The starting design was a 90-residue helical minibinder, modelled against a YlxR domain-containing protein. These binding outcomes, like the structures, were computed rather than measured.

Target: MEPVRTCVGCRARAPRSALLRVVSIDSILVPDERATMPGRGAWVHKTPACVDTALRRRAFVRALRVSGPLDAQTLENRLNGYGNKVNGSK

Starting binder: MDEIQKIIFNKMKKDKEFRKLIRFARKTKDYKKSDKIANRLADRIYKENRKELKNYDKEDIENIYWIFVSALIYAEDSPESLKLLKEVLQ

Structure prediction before any mutation:
Amino acid sequence: MEPVRTCVGCRARAPRSALLRVVSIDSILVPDERATMPGRGAWVHKTPACVDTALRRRAFVRALRVSGPLDAQTLENRLNGYGNKVNGSK
Amino acid sequence: MDEIQKIIFNKMKKDKEFRKLIRFARKTKDYKKSDKIANRLADRIYKENRKELKNYDKEDIENIYWIFVSALIYAEDSPESLKLLKEVLQ
Repeated sequence: MEPVRTCVGCRARAPRSALLRVVSIDSILVPDERATMPGRGAWVHKTPACVDTALRRRAFVRALRVSGPLDAQTLENRLNGYGNKVNGSK
Repeated sequence: MDEIQKIIFNKMKKDKEFRKLIRFARKTKDYKKSDKIANRLADRIYKENRKELKNYDKEDIENIYWIFVSALIYAEDSPESLKLLKEVLQ
């Protein structure tokens, strides 16, 4: 049976395959696409809404047990895709 | 909430030291000390409830615990979180 995790944004439970694992490396939130990187992980739906909620609540800081501000640029870029333009959804 | 989230939240809600932690964190905003206390309480709460929790993945239990800690500390960010806070502080 596939392990189930809880999204740090919306708190819904889902199979690991439906969620993105995120780790902290040098205070940077890094997507762990294959879920193979060492250390603590946080699981989040692959949507800007869930990531934004988790950032607003400082949920990554707590789930990853790190101190200080975390750089979310890489994670946010992963969700929006490089080079994508805003297509009217704000 | 699903079954495991309800189990964990109800145990947190009934725990006097956890309620003190949430009040302390919200009053002082000393998140370093608050998270240290929250970590100690996480271990105790898990140990005291091992029978009910042993069939669940411990990483998932820890994630759910910390997700609720964040939701309660930053409860003003949503009506849902404010409702959870009211249940804890009653």

The binder laid its fourth helix across an arginine-rich face of the target, with its Ile67 against the target's Thr6, Val8 and Arg11. Around this helix, binder carboxylates paired with the target's Arg5, Arg11 and Arg13 on strands, and Arg56, Arg57 and Arg62 on helices. Each variant was compared with its parent, the best design up to that point. All replacements were in the binder, and numbered arginines are the target's unless stated otherwise.

## L84Y

Leu84, in the binder's fifth helix, only grazed Arg11. With tyrosine there, the modelled interaction was essentially unchanged. The ring reached Arg11 no better, and the binder's Ser70 lost contact with the target's Ala59. The position seemed too peripheral for extra bulk to matter, and the parent stayed.

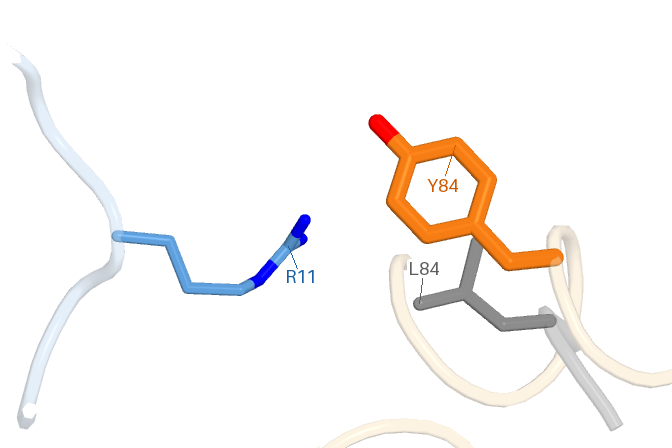
L84Y beside the target's Arg11, with the old side chain gray, the new one orange and target residues blue. These views use one predicted model apiece and draw its polar contacts as dashes; the text counts only contacts that most of the models share.

## I67R

Ile67 sat in the middle of helix 4, against the target's Thr6, Val8 and Arg11. Arginine was predicted to destabilize the complex, and the binder could no longer be placed reliably. The replacement probably spoiled a snug nonpolar fit while bringing positive charge to an already positive surface.

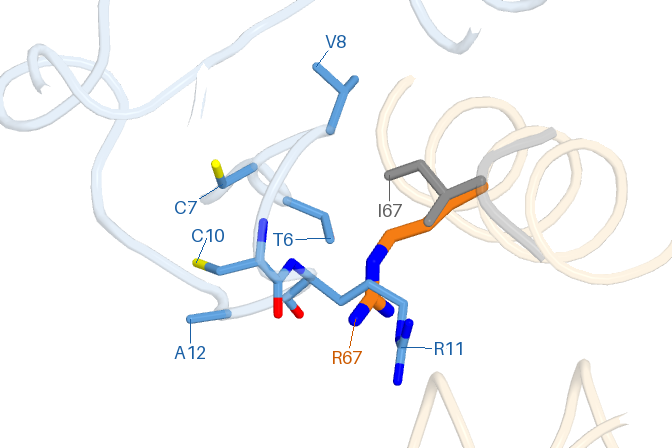
I67R laid onto the parent's pose, near the target's Thr6, Val8 and Arg11.

## D60A + F68Y

Asp60, on helix 4, lay against Arg5 and formed a salt bridge with Arg13, while Phe68 had no consistent target contact. The modelled interaction got weaker, leaving the binding mode uncertain. Removing a carboxylate from between two arginines was the obvious suspect, though this pair could not exclude an effect of the tyrosine.

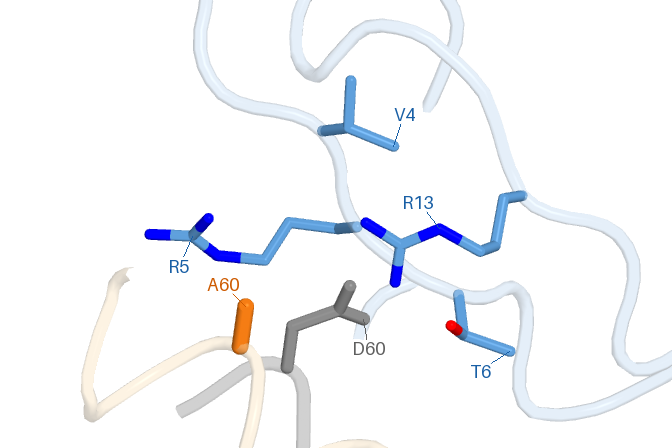
D60A with the target's Val4, Arg5, Thr6 and Arg13.

## D35I

Asp35 reached from helix 3 to form a salt bridge with Arg62. Isoleucine was predicted to destabilize the complex. No dependable pose emerged, but a branched hydrocarbon could not have replaced the ion pair, which suggested that this charge helped anchor helix 3.

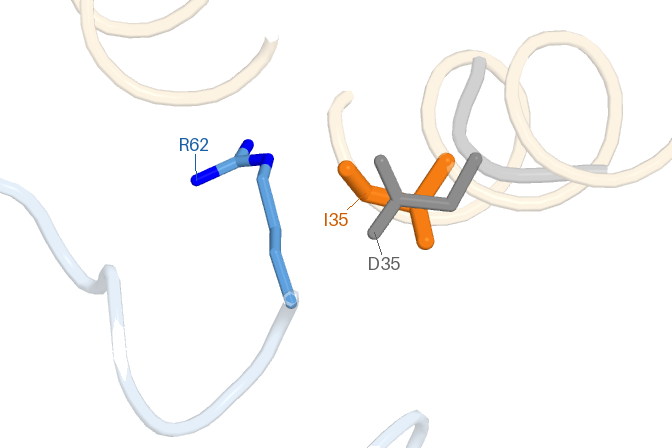
D35I superimposed on the parent's pose, beside the target's Arg62.

## E59W + F68W

Glu59, early in helix 4, paired with Arg5 and hydrogen-bonded to the target's Trp43; Phe68 made no lasting contact. Two tryptophans left the predicted stability about where it was. The binder's Trp59 rested on the target's loop at Gly39 and Arg40, and its Trp68 met Arg11. New packing may have offset the lost polar contacts, but neither replacement was kept.

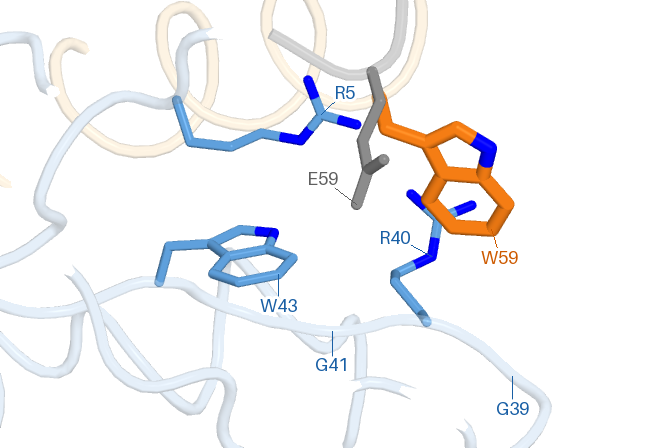
E59W among the target's Arg5, Gly39, Arg40, Gly41 and Trp43.

## D60Q

This variant changed only Asp60, the neighbor of Arg5 and salt-bridge partner of Arg13. Glutamine weakened the modelled interaction, and the binder's placement became doubtful. An amide can still form hydrogen bonds, so polarity alone was apparently not enough; the charge, the shorter reach of aspartate, or both seemed to matter.

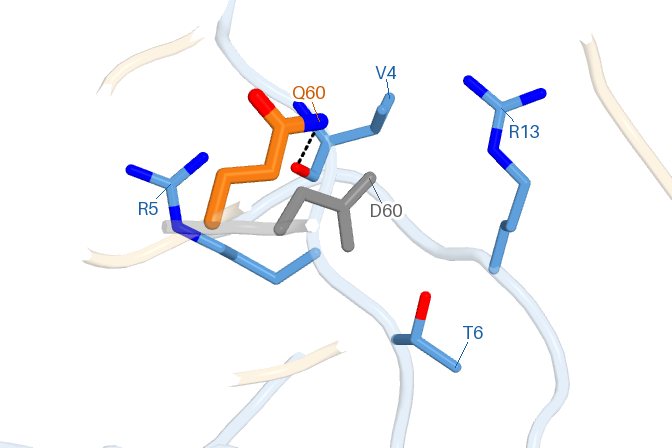
D60Q with the target's Val4, Arg5, Thr6 and Arg13.

## D60M

Methionine next took the place of Asp60 between Arg5 and Arg13. It was predicted to destabilize the complex, again without a trustworthy pose. Small, polar and hydrophobic replacements had now all fared poorly here, and the simplest common explanation was the missing negative charge.

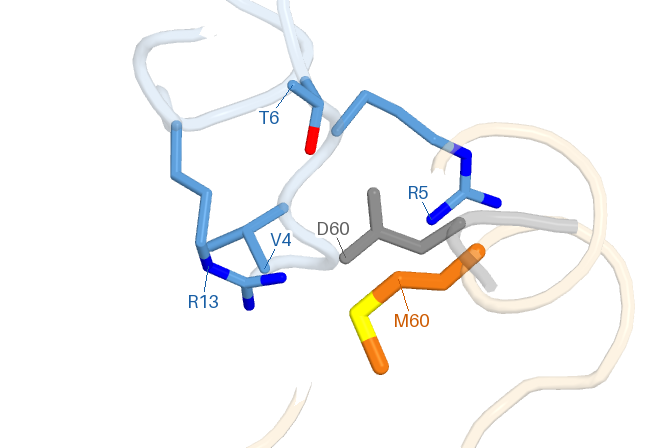
D60M with the target's Val4, Arg5, Thr6 and Arg13.

## I4W + D77Q

Ile4, in helix 1, just brushed Arg13, while Asp77, in the loop after helix 4, bridged Arg56 and Arg57. The modelled interaction was weaker for this pair, and no clear binding arrangement was found. Neutralizing the aspartate could explain that, but so could crowding by the tryptophan.

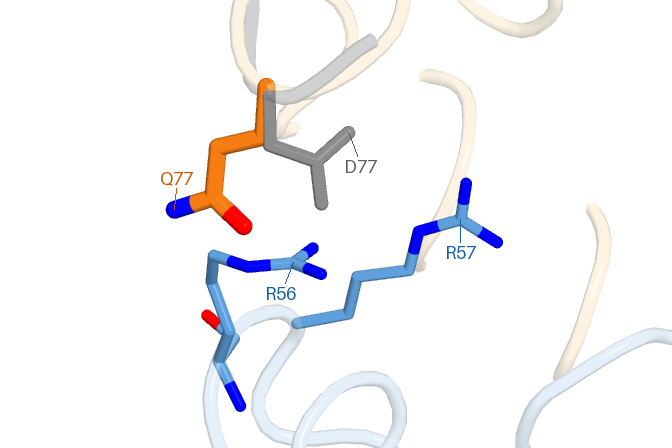
D77Q laid onto the parent's pose, next to the target's Arg56 and Arg57.

## N39D

Asn39, on helix 3, hydrogen-bonded to Arg65 in a target loop. Aspartate was predicted to stabilize the complex, and this variant became the parent. The hydrogen bond turned into a salt bridge, probably the main benefit, since charge was added with almost no change in shape.

Elsewhere, the binder's Glu59 and Asn63 gained hydrogen bonds to the backbone of the target's Gly41, and its Phe68 settled against Arg11. Its Glu59 let go of Arg5, and its Trp66 of Arg65.

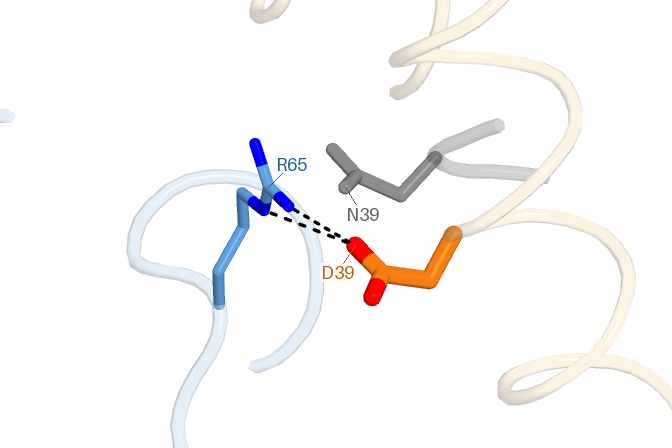
N39D beside the target's Arg65.

## D57E + E80R

The binder's Asp57, in the loop before helix 4, paired with Arg5, and its Glu80, in helix 5, paired with Arg11. Together the replacements weakened the modelled interaction. Glutamate preserved the bridge to Arg5, but the binder's new Arg80 put a like charge close to Arg11. Among other shifts, the binder's Phe68 left Arg11 and its Asp77 lost Arg56. Repulsion was the likelier cause, although the charge reversal was not tested alone.

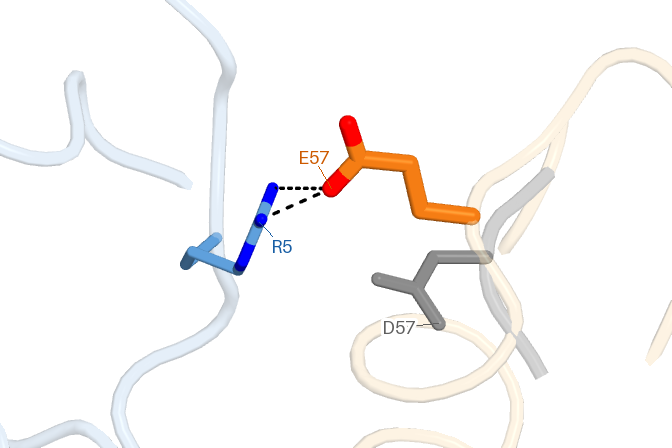
D57E beside the target's Arg5.

## Y74E

Tyr74, just past helix 4, leaned on Arg57 in the parent. With glutamate the modelled interaction got stronger, and the replacement was carried forward. Glu74 still lay against Arg57, without forming a salt bridge. The binder's Glu59 regained Arg5, while both hydrogen bonds to the target's Gly41 disappeared. These contacts did not clearly explain the gain; a general attraction to the nearby arginines may have done so.

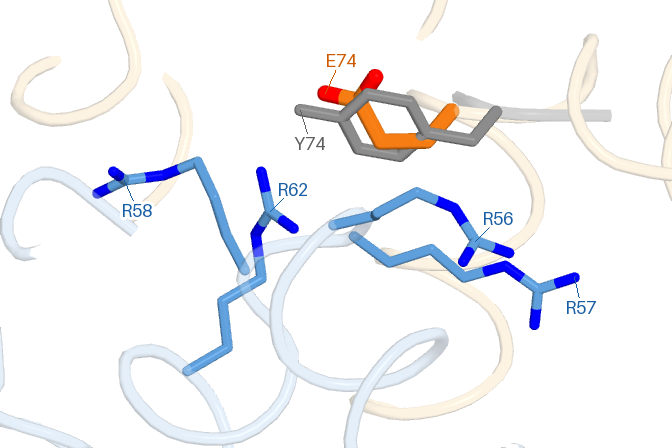
Y74E with the target's Arg56, Arg57, Arg58 and Arg62.

## S34A

Ser34, in helix 3, had no persistent contact with the target. Alanine was predicted to destabilize the complex. It made no contact either, but the binder's Tyr31 left Arg58 and its Asp77 lost the bridge to Arg56 and the packing on Arg57, while its Glu74 picked up Arg58 and Arg62. The effect was presumably indirect, perhaps a small change in how the helices sat.

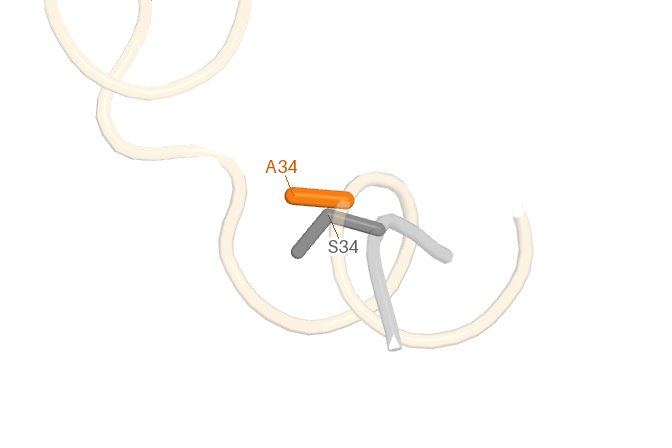
S34A, with no target residue near enough to be drawn.

## A71W

Ala71, late in helix 4, lightly touched Arg11 and Arg57. Tryptophan made the modelled interaction weaker. The indole did pack against both arginines and the target's Cys10, and the binder's Glu74 gained a bridge to Arg62, but its Asp77 no longer lay against Arg57. The ring may have been too large for the gap, disturbing its neighbors even as it added contact.

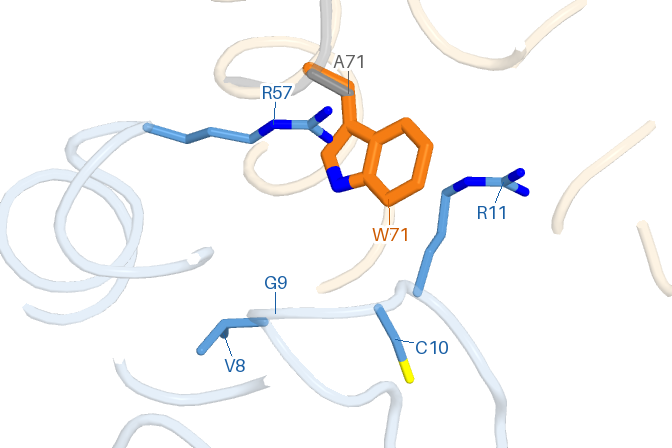
A71W among the target's Val8, Gly9, Cys10, Arg11 and Arg57.

## D77L

Asp77 formed salt bridges with Arg56 and Arg57 and also packed against the latter. Leucine was predicted to destabilize the complex. It lay against both arginines, but nonpolar contact apparently could not repay the lost ion pairs. That agreed with the earlier variant carrying glutamine here, which also lacked the charge.

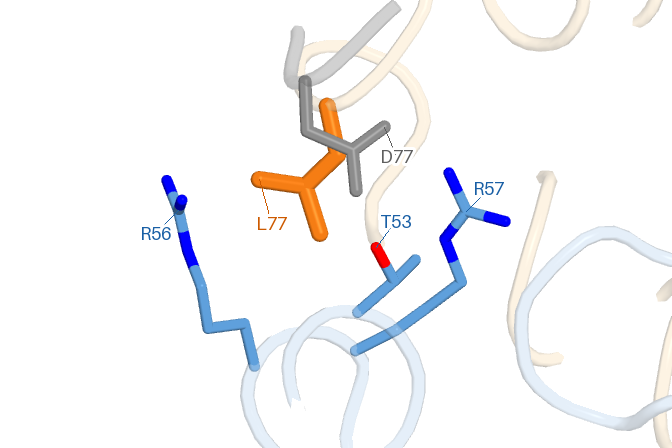
D77L near the target's Thr53, Arg56 and Arg57.

## W66L + A71S

Both positions lay on helix 4, where Trp66 rested on Arg62 and Arg65, and Ala71 made glancing contact with Arg11 and Arg57. The modelled interaction got much stronger, and this variant became the parent.

Leu66 kept both packing partners with less bulk, while Ser71 hydrogen-bonded to Arg11 and Arg57 and packed against Arg11. On helix 3, the binder's Asp35 gained a salt bridge to Arg58 and its Asp43 one to Arg65. Its Asp57 drew against Arg5, though its Glu59 lost that arginine and its Asp77 stopped packing on Arg57. A small hydroxyl plausibly suited the gap that tryptophan had crowded, and leucine may have let helix 3 approach more closely. Neither replacement was tried alone, so the credit could not be divided.

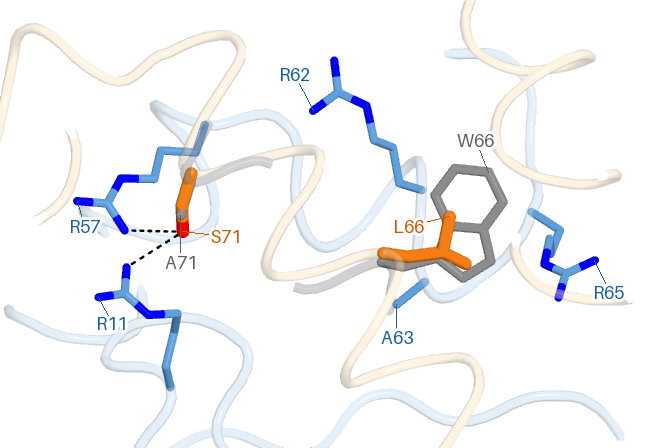
W66L + A71S with the target's Arg11, Arg57, Arg62, Ala63 and Arg65.

## E62F + F68L

On helix 4, Glu62 bridged Arg40 and Arg65, and Phe68 packed against Arg11. This pair was predicted to destabilize the complex severely. The binder's Phe62 lay on Arg65 but could form neither salt bridge, its Leu68 scarcely reached Arg11, and its Leu66 lost Arg65. The vanished charge was probably costly, though the missing ring at position 68 may have contributed too.

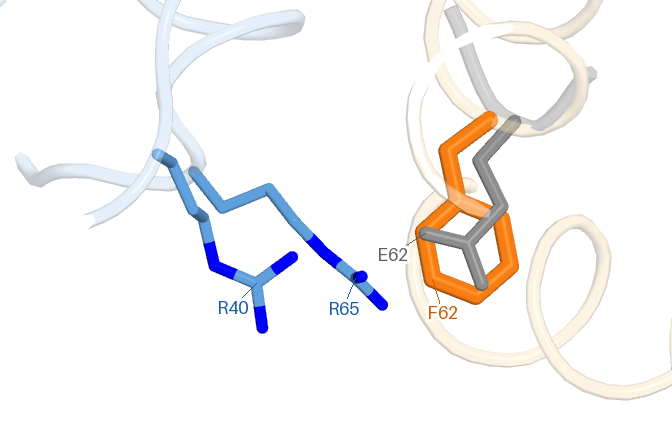
E62F beside the target's Arg40 and Arg65.

## D57M

The binder's Asp57 both packed and paired with Arg5. Methionine made no appreciable difference to the modelled interaction, and the parent was retained. It only skimmed Arg5, and the binder's Asp60 lost its packing on Arg5 and its hydrogen bonds to the target's Thr6. The contacts did not explain this tolerance, though an ion pair on a flexible loop may be worth little.

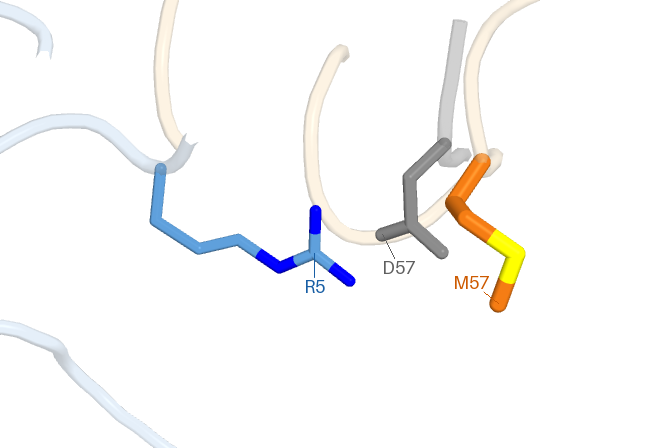
D57M beside the target's Arg5.

## Q5L + V69L

Gln5, in helix 1, hydrogen-bonded to the backbone of Arg11 and lay against Arg13; Val69, in helix 4, grazed Arg62. With two leucines the predicted stability held about level, and neither was kept. Leu5 retained the packing without the hydrogen bond, and Leu69 remained marginal. The binder's Glu59 came to rest on the target's Gly41, while its Ser71 stopped packing on Arg11. Neither replaced side chain appeared critical.

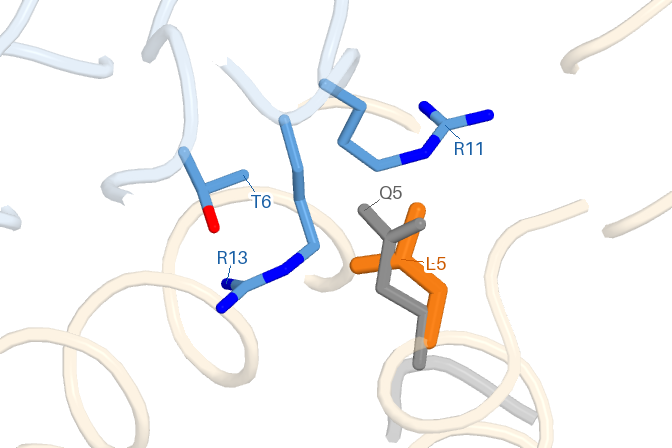
Q5L with the target's Thr6, Arg11 and Arg13.

## The resulting design

The best design carried N39D + W66L + A71S + Y74E. Its modelled interaction was much stronger than that of the starting design, and its interface was predicted with confidence.

Final binder: MDEIQKIIFNKMKKDKEFRKLIRFARKTKDYKKSDKIADRLADRIYKENRKELKNYDKEDIENIYLIFVSSLIEAEDSPESLKLLKEVLQ

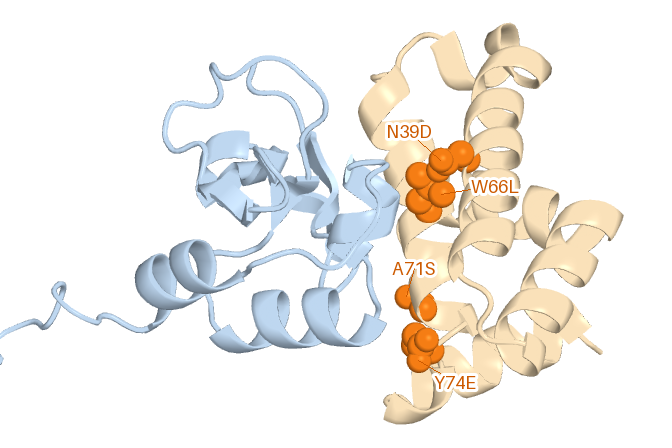
The whole final complex, with the target pale blue, the binder pale orange and side chains that differ from the start as orange spheres.

Above all, the predictions favored carboxylates facing the target's arginines. Single replacements supported the binder's Asp35 against Arg62, Asp39 against Arg65, Asp60 against Arg13, and Asp77 against Arg56 and Arg57. Glutamate was preferred to tyrosine at position 74, and a paired variant pointed to Glu62, between Arg40 and Arg65. The binder's Asp57 and Glu59 appeared more dispensable.

Along helix 4, the predictions favored a compact nonpolar side chain at position 67, where isoleucine met the target's Thr6, Val8 and Arg11. They also favored the combination of Leu66, against Arg62 and Arg65, with Ser71, hydrogen-bonded to Arg11 and Arg57. An aromatic ring at position 68 was a reasonable but less certain choice, and Ser34 was worth keeping despite making no direct contact.

The predictions argued against positive charge near Arg11, a bulky ring at position 71, and trading the key carboxylates for neutral side chains, even ones that still packed against the arginines.